Researcher: The target is an antibiotic biosynthesis monooxygenase from Chitinilyticum: MYIQTVIFSLHPDVPDEAFLPLAAELHDWLRRQPGFASYALYRGQGEWMDQIFWLSEPEAQEANRRFNASTLAPRLLALVDSHHHGFSGSCTDLSEWLKPPV

The starting binder is an antibody Fv: VH: EVQLVESGGDLVKPGGSLKLSCAASGFTFSKYYMSWVRQTPDKRLEWVATIKRDGSEKYYPDTVKGRFTISRDNAKNTLYLQMSSLKSEDTAMYYCTRVTYKSLDLDDNTSYWGQGTSVTVSS VL: NIMMTQSPSSLAVSAGEKVTMNCKSSQSLFKNIYSVNYRAWYQQKPGQSPKLLIYWISNRASGVPDRFTGSGSGTDFTLTISSVQTEDLAVYYCHQIDSYLLWTFGGGTKLEIK

A model of the two together, with the target as the first chain:
Amino acid sequence: MYIQTVIFSLHPDVPDEAFLPLAAELHDWLRRQPGFASYALYRGQGEWMDQIFWLSEPEAQEANRRFNASTLAPRLLALVDSHHHGFSGSCTDLSEWLKPPV
Amino acid sequence: EVQLVESGGDLVKPGGSLKLSCAASGFTFSKYYMSWVRQTPDKRLEWVATIKRDGSEKYYPDTVKGRFTISRDNAKNTLYLQMSSLKSEDTAMYYCTRVTYKSLDLDDNTSYWGQGTSVTVSS
Amino acid sequence: NIMMTQSPSSLAVSAGEKVTMNCKSSQSLFKNIYSVNYRAWYQQKPGQSPKLLIYWISNRASGVPDRFTGSGSGTDFTLTISSVQTEDLAVYYCHQIDSYLLWTFGGGTKLEIK
Repeated sequence: MYIQTVIFSLHPDVPDEAFLPLAAELHDWLRRQPGFASYALYRGQGEWMDQIFWLSEPEAQEANRRFNASTLAPRLLALVDSHHHGFSGSCTDLSEWLKPPV
Repeated sequence: EVQLVESGGDLVKPGGSLKLSCAASGFTFSKYYMSWVRQTPDKRLEWVATIKRDGSEKYYPDTVKGRFTISRDNAKNTLYLQMSSLKSEDTAMYYCTRVTYKSLDLDDNTSYWGQGTSVTVSS
Repeated sequence: NIMMTQSPSSLAVSAGEKVTMNCKSSQSLFKNIYSVNYRAWYQQKPGQSPKLLIYWISNRASGVPDRFTGSGSGTDFTLTISSVQTEDLAVYYCHQIDSYLLWTFGGGTKLEIK
């Protein structure tokens, strides 16, 4: 499993009615990508966070490349004022350090 | 009509200072990121600075960081570039440009550039 | 630093011929969907300011004829002129803005009409 998390803000004049349908289009686009597992969008105070789970890092990287060439990218990025933090990483398997379930 | 008019270019000696202005009209200035781009005598295009809509963030390449300051006055629809510690490498035509991909007006897909103002740094 | 390698640096063709110009960005990895690179093509005719032709890889700017086509994937993107006209005499520049708002330009392609 490979996660991509981004905290971002929208332009102050962007209403939810302009953003949320586009986020739903993003979710639909992501569902069609090989290796997609899940998507979650969170509203904070003056900012947003989303999380995309992928089966593997290579599949995530390929999806990022396809998104960059998509017609959806310019529409989404026009609404984003800035992105504050990105985190990407592989799931760490703790099973070697866990006690056997028996 | 969208118009960007640069002014303030001059001949200056190395180490000198200069402030450029760009008067904007025909669009809602405060809805756009704005940039300065220069064209050197060999016709290369080089990015100089970008400023966020409200002026809260400013972005520079390493070549001018610490020497140049971009600023804006949204009440006057004016973009500025304060240049200091000028070098001969700073000799160029300086263009003011509107950044379209950070625009709230997605139906306006044209990047507009002014006619430029000439800066020459020579002893 | 991101480098933009534009090729060829110049070419001369007859009116009606097909022309292709290429740009390669040194930036090769996308960390997330917000790491999108804005990619564009500019035309600069003699004595004029640069004028946007193509934005977001393949979209023609207002008033740009259908003979101009942009394409690309990954680190590579191209400008194609399907049938060159005499008024297309210009220098063409590729351009990228990365997700950290760093702007880079290619060195230009000078197009001459025989």

Where does it sit?

Modeller: Its CDR-L1 loop reaches between the target's strands and helices, into a pocket lined by V6, F8, L26, F67 and L76. VH lies alongside, near H11 and A78 to D81. Antibody residues are marked VH or VL and numbered sequentially along each chain; unmarked residues are the target's. All structures and binding effects here are computed, not measured.

Researcher: What does VL N32Q do? That CDR-L1 asparagine rests against Q4 and V6.

Modeller: It is predicted to impair binding severely. No reliable bound arrangement emerges, so I can only infer that the longer side chain fits poorly against the strands.

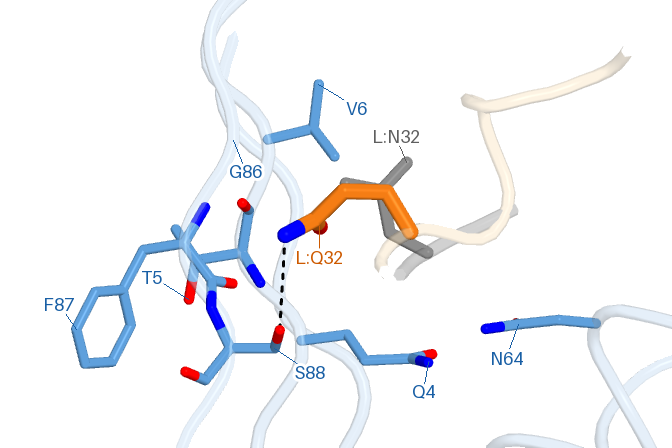
VL N32Q near Q4, V6 and S88, with the old side chain gray, the new one orange and target residues blue. The close-ups each come from a single predicted structure, whose polar contacts are dashed; the text follows the consensus of the predictions, so the two can differ.

Researcher: And VH Y33D, in CDR-H1, where the tyrosine has no lasting target contact?

Modeller: It is predicted to be neutral. Aspartate only grazes S82, while VL K31 gains a backbone hydrogen bond to Q4 and VL Y34 loses contact with L76. The change is not kept.

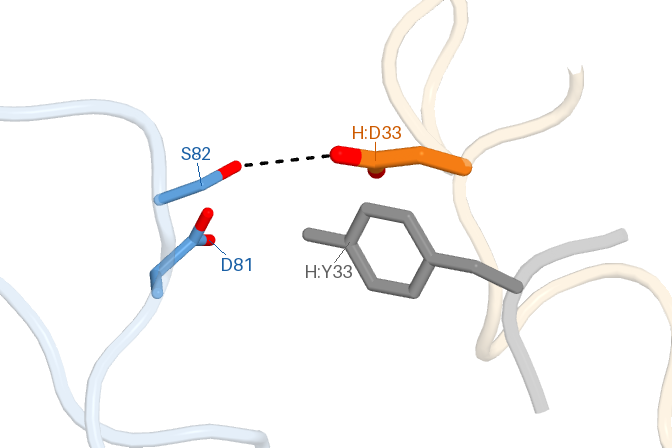
VH Y33D beside D81 and S82.

Researcher: VL Y34 sits against V6, F8, D50 and L76, and hydrogen-bonds to D50. What about VL Y34G?

Modeller: That variant is expected to be a far weaker binder, and cannot be placed on the target with confidence. Glycine probably leaves the pocket unfilled and the loop more flexible.

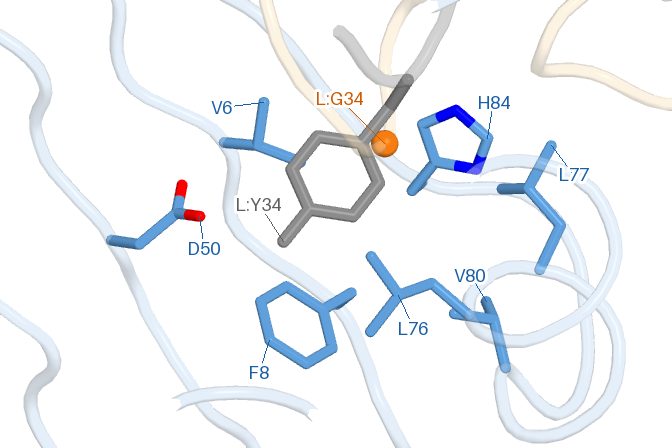
VL Y34G among V6, F8, D50 and L76.

Researcher: VL F30P replaces a CDR-L1 residue that lies along N64, R65 and N68, with backbone hydrogen bonds to Q61 and N64. How does it fare?

Modeller: Predicted binding is stronger, and this becomes the working design. Proline keeps only the bond to N64. VL K31 gains a backbone bond to Q4 and VL I57 meets N68, though VL V36 loses A73. Proline restricts the backbone, so it may hold the loop in a shape worth more than the lost contacts.

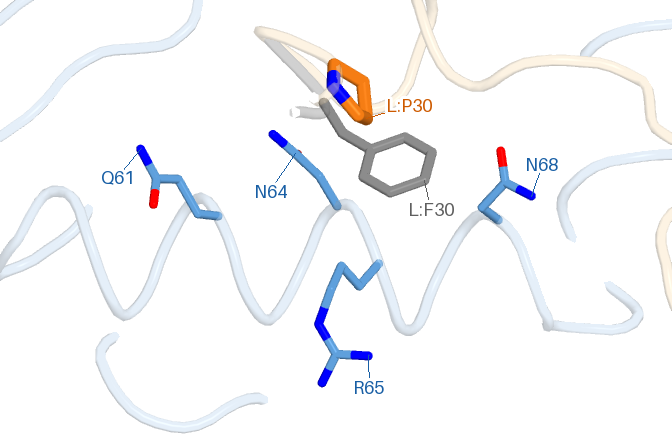
VL F30P beside Q61, N64, R65 and N68.

Researcher: In CDR-H3, VH L106 brushes R75 and A78. Does VH L106F matter?

Modeller: Predicted binding is about the same, so leucine stays. The ring settles against A78 and L79, but that fuller contact brings no evident gain.

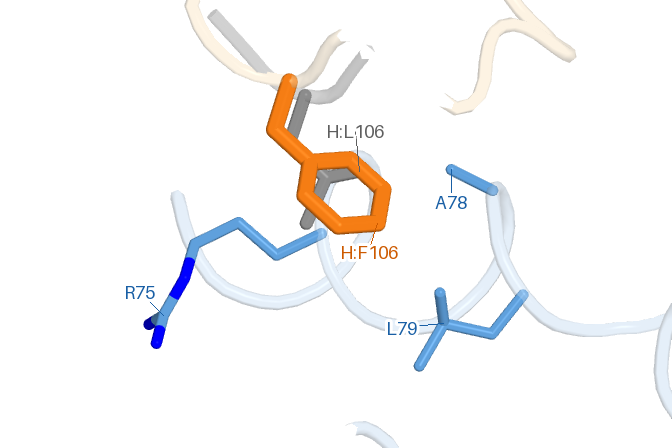
VH L106F near R75, A78 and L79.

Researcher: And VH Y101I, in the same loop, where tyrosine just reaches A78?

Modeller: It is predicted to be tolerated, without benefit, and is not adopted. Isoleucine makes no persistent contact, although VH Y33 gains a hydrogen bond to H11. The position seems peripheral.

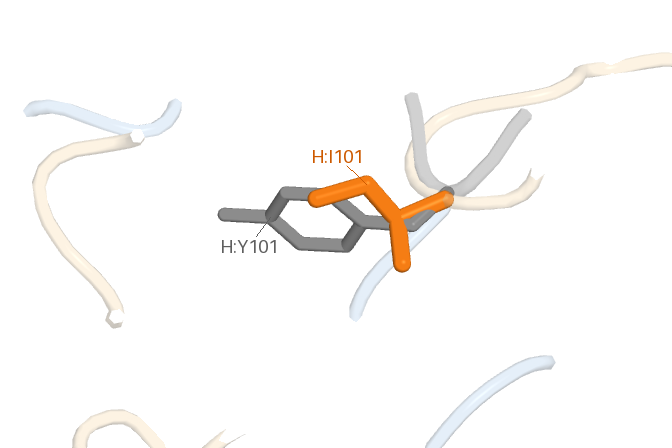
VH Y101I, with no target residue close enough to show.

Researcher: VH S103 also skims A78. What happens with VH S103R?

Modeller: The change is predicted to be neutral, and serine remains. Arginine still only skims A78, apparently finding no partner for its charge, and VH R53 loses a hydrogen bond to H11.

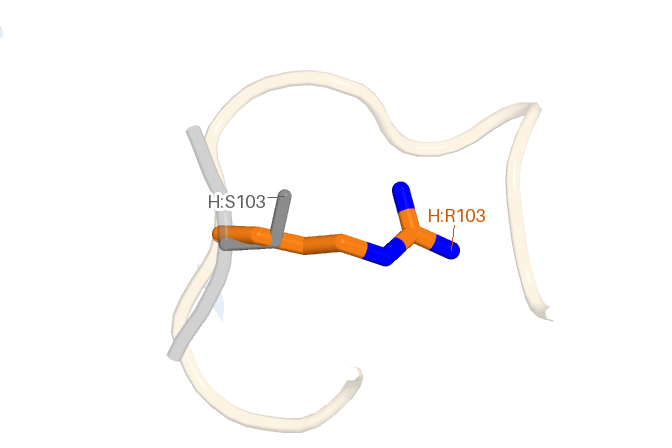
VH S103R, with no target residue near enough to draw.

Researcher: Back in CDR-L1, VL I33 nestles against L26 and F67. What of VL I33Y?

Modeller: It is predicted to be highly damaging. There is no dependable complex to inspect, but a bulky ring with a polar tip may not fit this hydrophobic recess.

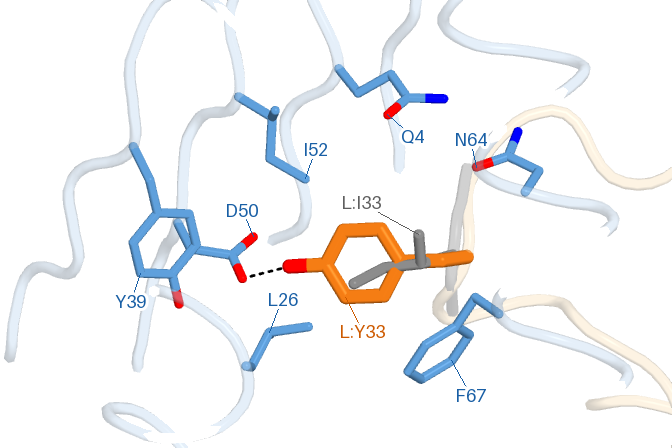
VL I33Y among L26, I52 and F67.

Researcher: VL W56L changes a CDR-L2 tryptophan that covers A73, P74 and L77. What follows?

Modeller: Predicted binding is weaker. Leucine reaches only P74, and VL I57 loses N68. New contacts of VH L106 with R75 and VL V36 with L77 do not compensate, suggesting that this helix surface suits a broad ring.

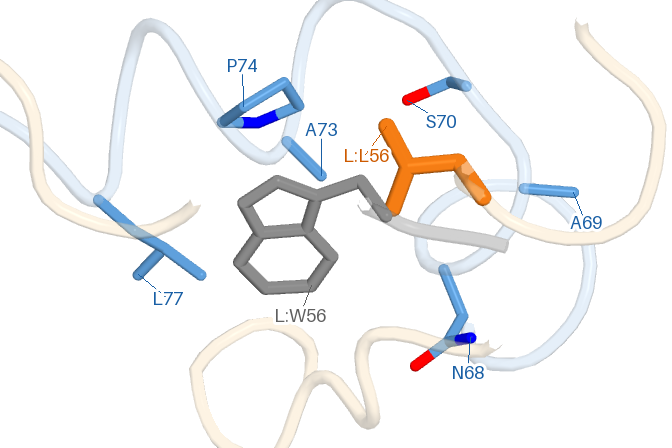
VL W56L beside A73, P74 and L77.

Researcher: What about VL N37M, where the CDR-L1 asparagine has a backbone hydrogen bond to N68?

Modeller: It is predicted to be beneficial, and joins VL F30P in the working design. The bond to N68 persists. Farther away, VH R53 gains a hydrogen bond to the backbone of A78, and VH K102 rests against that alanine. Methionine adds no contact itself, so its effect may be indirect.

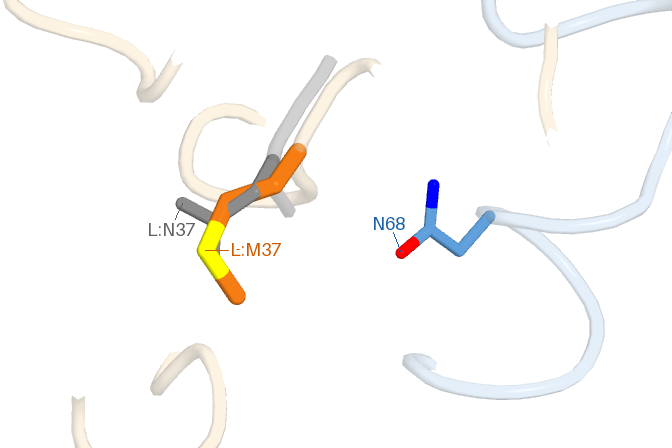
VL N37M next to N68.

Researcher: In CDR-L3, VL L101 leans on S82. How does VL L101Q compare?

Modeller: This variant is expected to be a weaker binder than the working design. Glutamine holds no stable contact, perhaps because its polar end prefers water to the spot leucine fills.

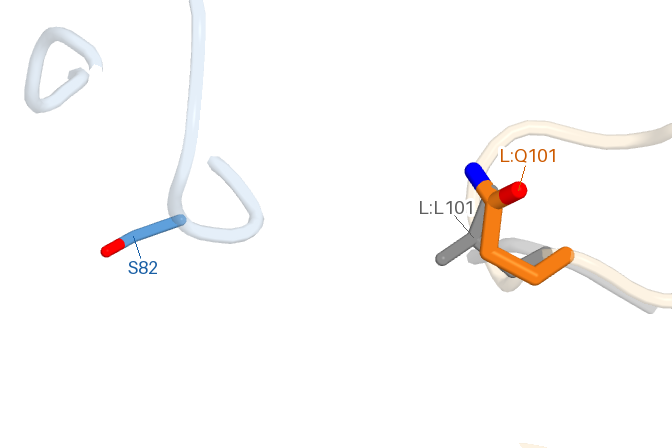
VL L101Q near S82.

Researcher: VH K102, in CDR-H3, hydrogen-bonds to the backbone of L77 and V80 and touches A78 and S82. What does VH K102E do?

Modeller: It is predicted to be strongly deleterious, leaving no trustworthy placement. Lysine can donate hydrogen bonds to carbonyl oxygens exposed at the end of a helix. Glutamate cannot, and nearby D81 probably repels it.

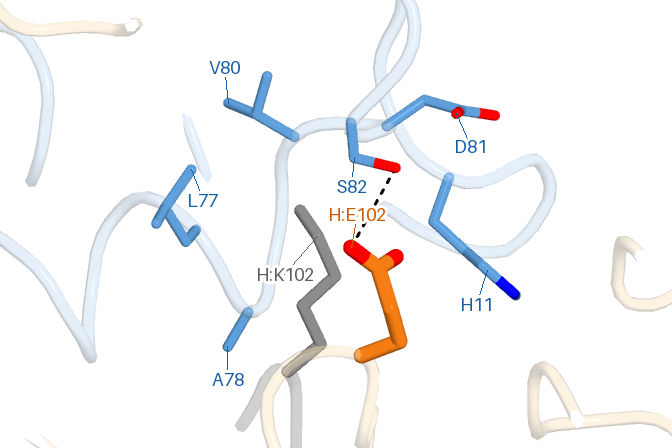
VH K102E near L77, V80, D81 and S82.

Researcher: VL Y34 now contacts V80 and H84 as well as V6, F8, D50 and L76. What if VL Y34F removes its hydroxyl?

Modeller: That is predicted to be tolerated, with little difference, and tyrosine stays. Phenylalanine loses D50, hydrogen bond included, but keeps the rest. Taken with the glycine variant, this suggests that the ring does most of the work.

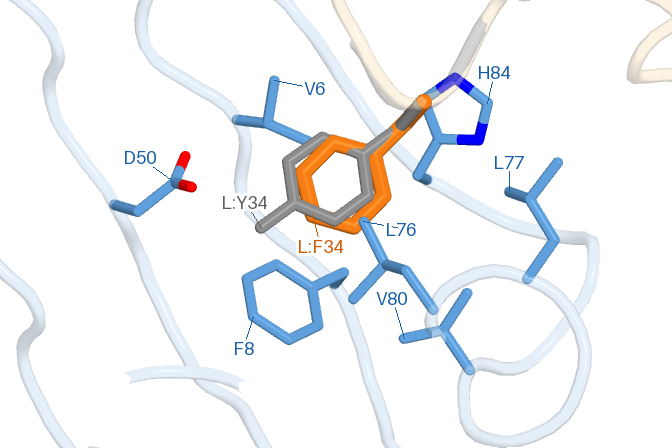
VL Y34F among V6, F8, D50, V80 and H84.

Researcher: And VL Y100Q? That CDR-L3 tyrosine makes only glancing contact with S82 and H84.

Modeller: It is predicted to improve binding and enters the working design. Glutamine just grazes S82, and VL L101 loses its contact there, but VL Y34 gains a backbone hydrogen bond to H84. Removing the bulky ring may let CDR-L1 seat better.

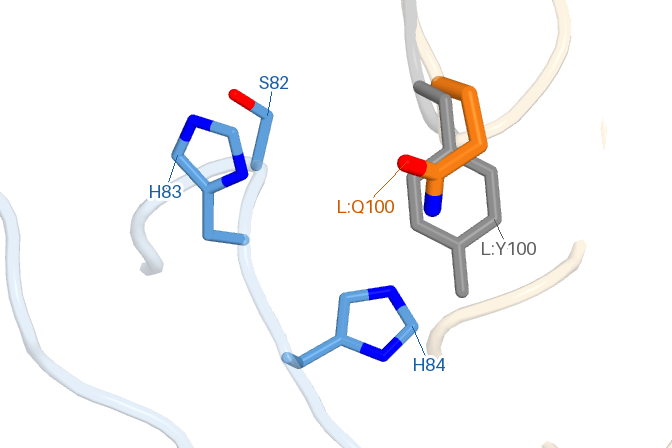
VL Y100Q beside S82, H83 and H84.

Researcher: VL N32 still rests on Q4 and V6. How does VL N32Q behave in this background?

Modeller: Predicted binding is much weaker. Glutamine touches V6 and G86 and hydrogen-bonds to S88, but leaves Q4. VH R53 also loses a salt bridge to D13, and VH E57 a hydrogen bond to H83. The extra length may shift the whole antibody.

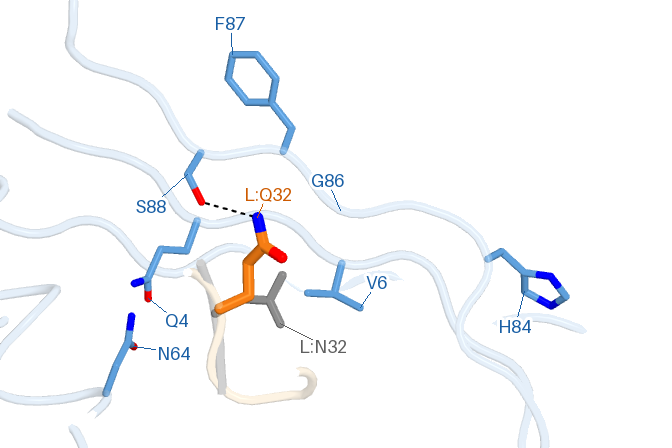
VL N32Q near Q4, V6, G86 and S88.

Researcher: VL P30 has just its backbone bond to N64. What about reverting it with VL P30F?

Modeller: The reversal is predicted to impair binding greatly. Phenylalanine recovers its original contacts, yet the bonds from VL Y34 to H84 and VH R53 to A78 disappear, as does the contact of VH K102 with S82. That fits the idea that proline positions the wider interface.

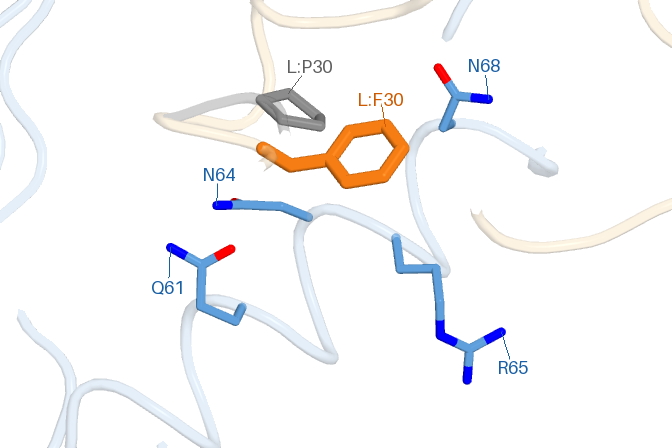
VL P30F beside Q61, N64, R65 and N68.

Researcher: What does VL N32Y make of the asparagine's place against Q4 and V6?

Modeller: This variant is expected to be a much weaker binder. Like glutamine, tyrosine trades Q4 for G86, and the salt bridge from VH R53 to D13 goes. VL K31 also loses its backbone bond to S88. Both replacements seem too large for the space.

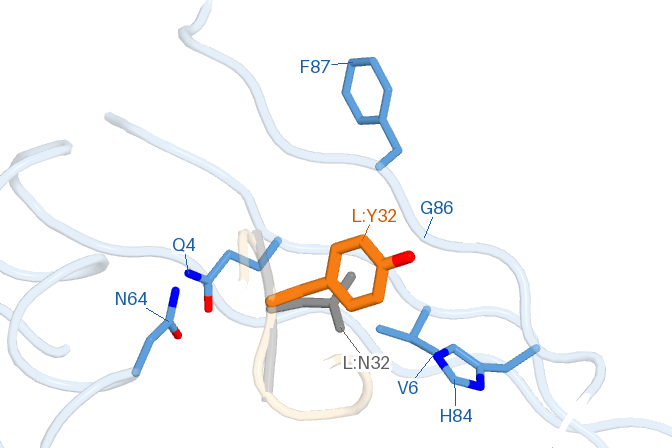
VL N32Y near Q4, V6 and G86.

Researcher: And VH K102H, at the lysine that bonds to the L77 and V80 backbone and touches A78 and S82?

Modeller: It is predicted to be very damaging. Histidine keeps both backbone bonds and adds a hydrogen bond to H11, but leaves A78. VH R53 loses A78 too, and VL Y34 loses L76. These contacts hardly explain so large an effect. Histidine is mostly uncharged, so both it and glutamate may suffer from lacking lysine's positive charge.

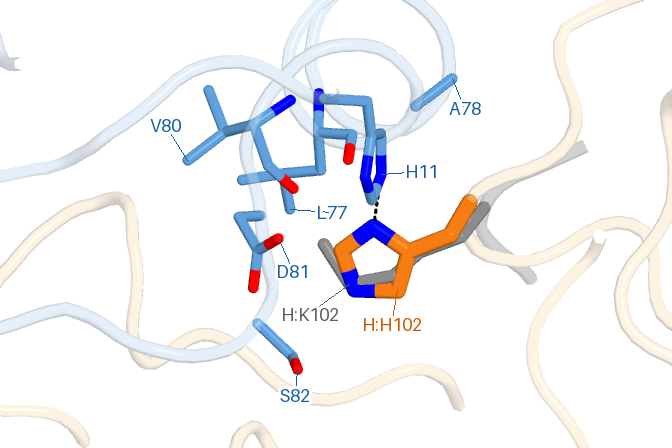
VH K102H near H11, L77, V80 and S82.

Researcher: Which design comes out best overall?

Modeller: The one carrying VL F30P, VL N37M and VL Y100Q. It is expected to be a far stronger binder than the start, and its interface is modelled with confidence: VH: EVQLVESGGDLVKPGGSLKLSCAASGFTFSKYYMSWVRQTPDKRLEWVATIKRDGSEKYYPDTVKGRFTISRDNAKNTLYLQMSSLKSEDTAMYYCTRVTYKSLDLDDNTSYWGQGTSVTVSS VL: NIMMTQSPSSLAVSAGEKVTMNCKSSQSLPKNIYSVMYRAWYQQKPGQSPKLLIYWISNRASGVPDRFTGSGSGTDFTLTISSVQTEDLAVYYCHQIDSQLLWTFGGGTKLEIK

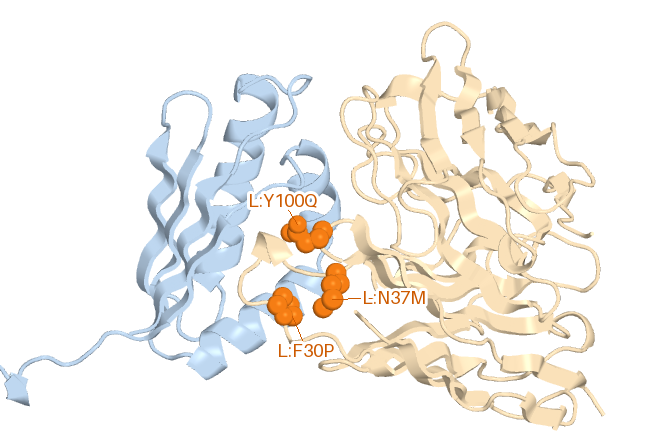
The final complex, with the target pale blue, the antibody pale orange and the changed side chains as orange spheres.

Researcher: So what does this target want from a binder?

Modeller: The predictions favor a closely fitted CDR-L1: proline at VL 30, a small residue like asparagine at VL 32, a compact hydrophobic side chain at VL 33 against L26 and F67, and an aromatic ring at VL 34, hydroxyl optional. Around it, they favor broad tryptophan at VL 56 on the helix and positively charged lysine at VH 102 by the L77 and V80 backbone. Methionine at VL 37, glutamine at VL 100 and leucine at VL 101 are also preferred, for less certain reasons.

They argue against enlarging VL 32 or VL 33, removing the rings at VL 34 or VL 56, and giving up the charge at VH 102. Extra contact at one residue brings little predicted benefit if the rest of the interface is displaced.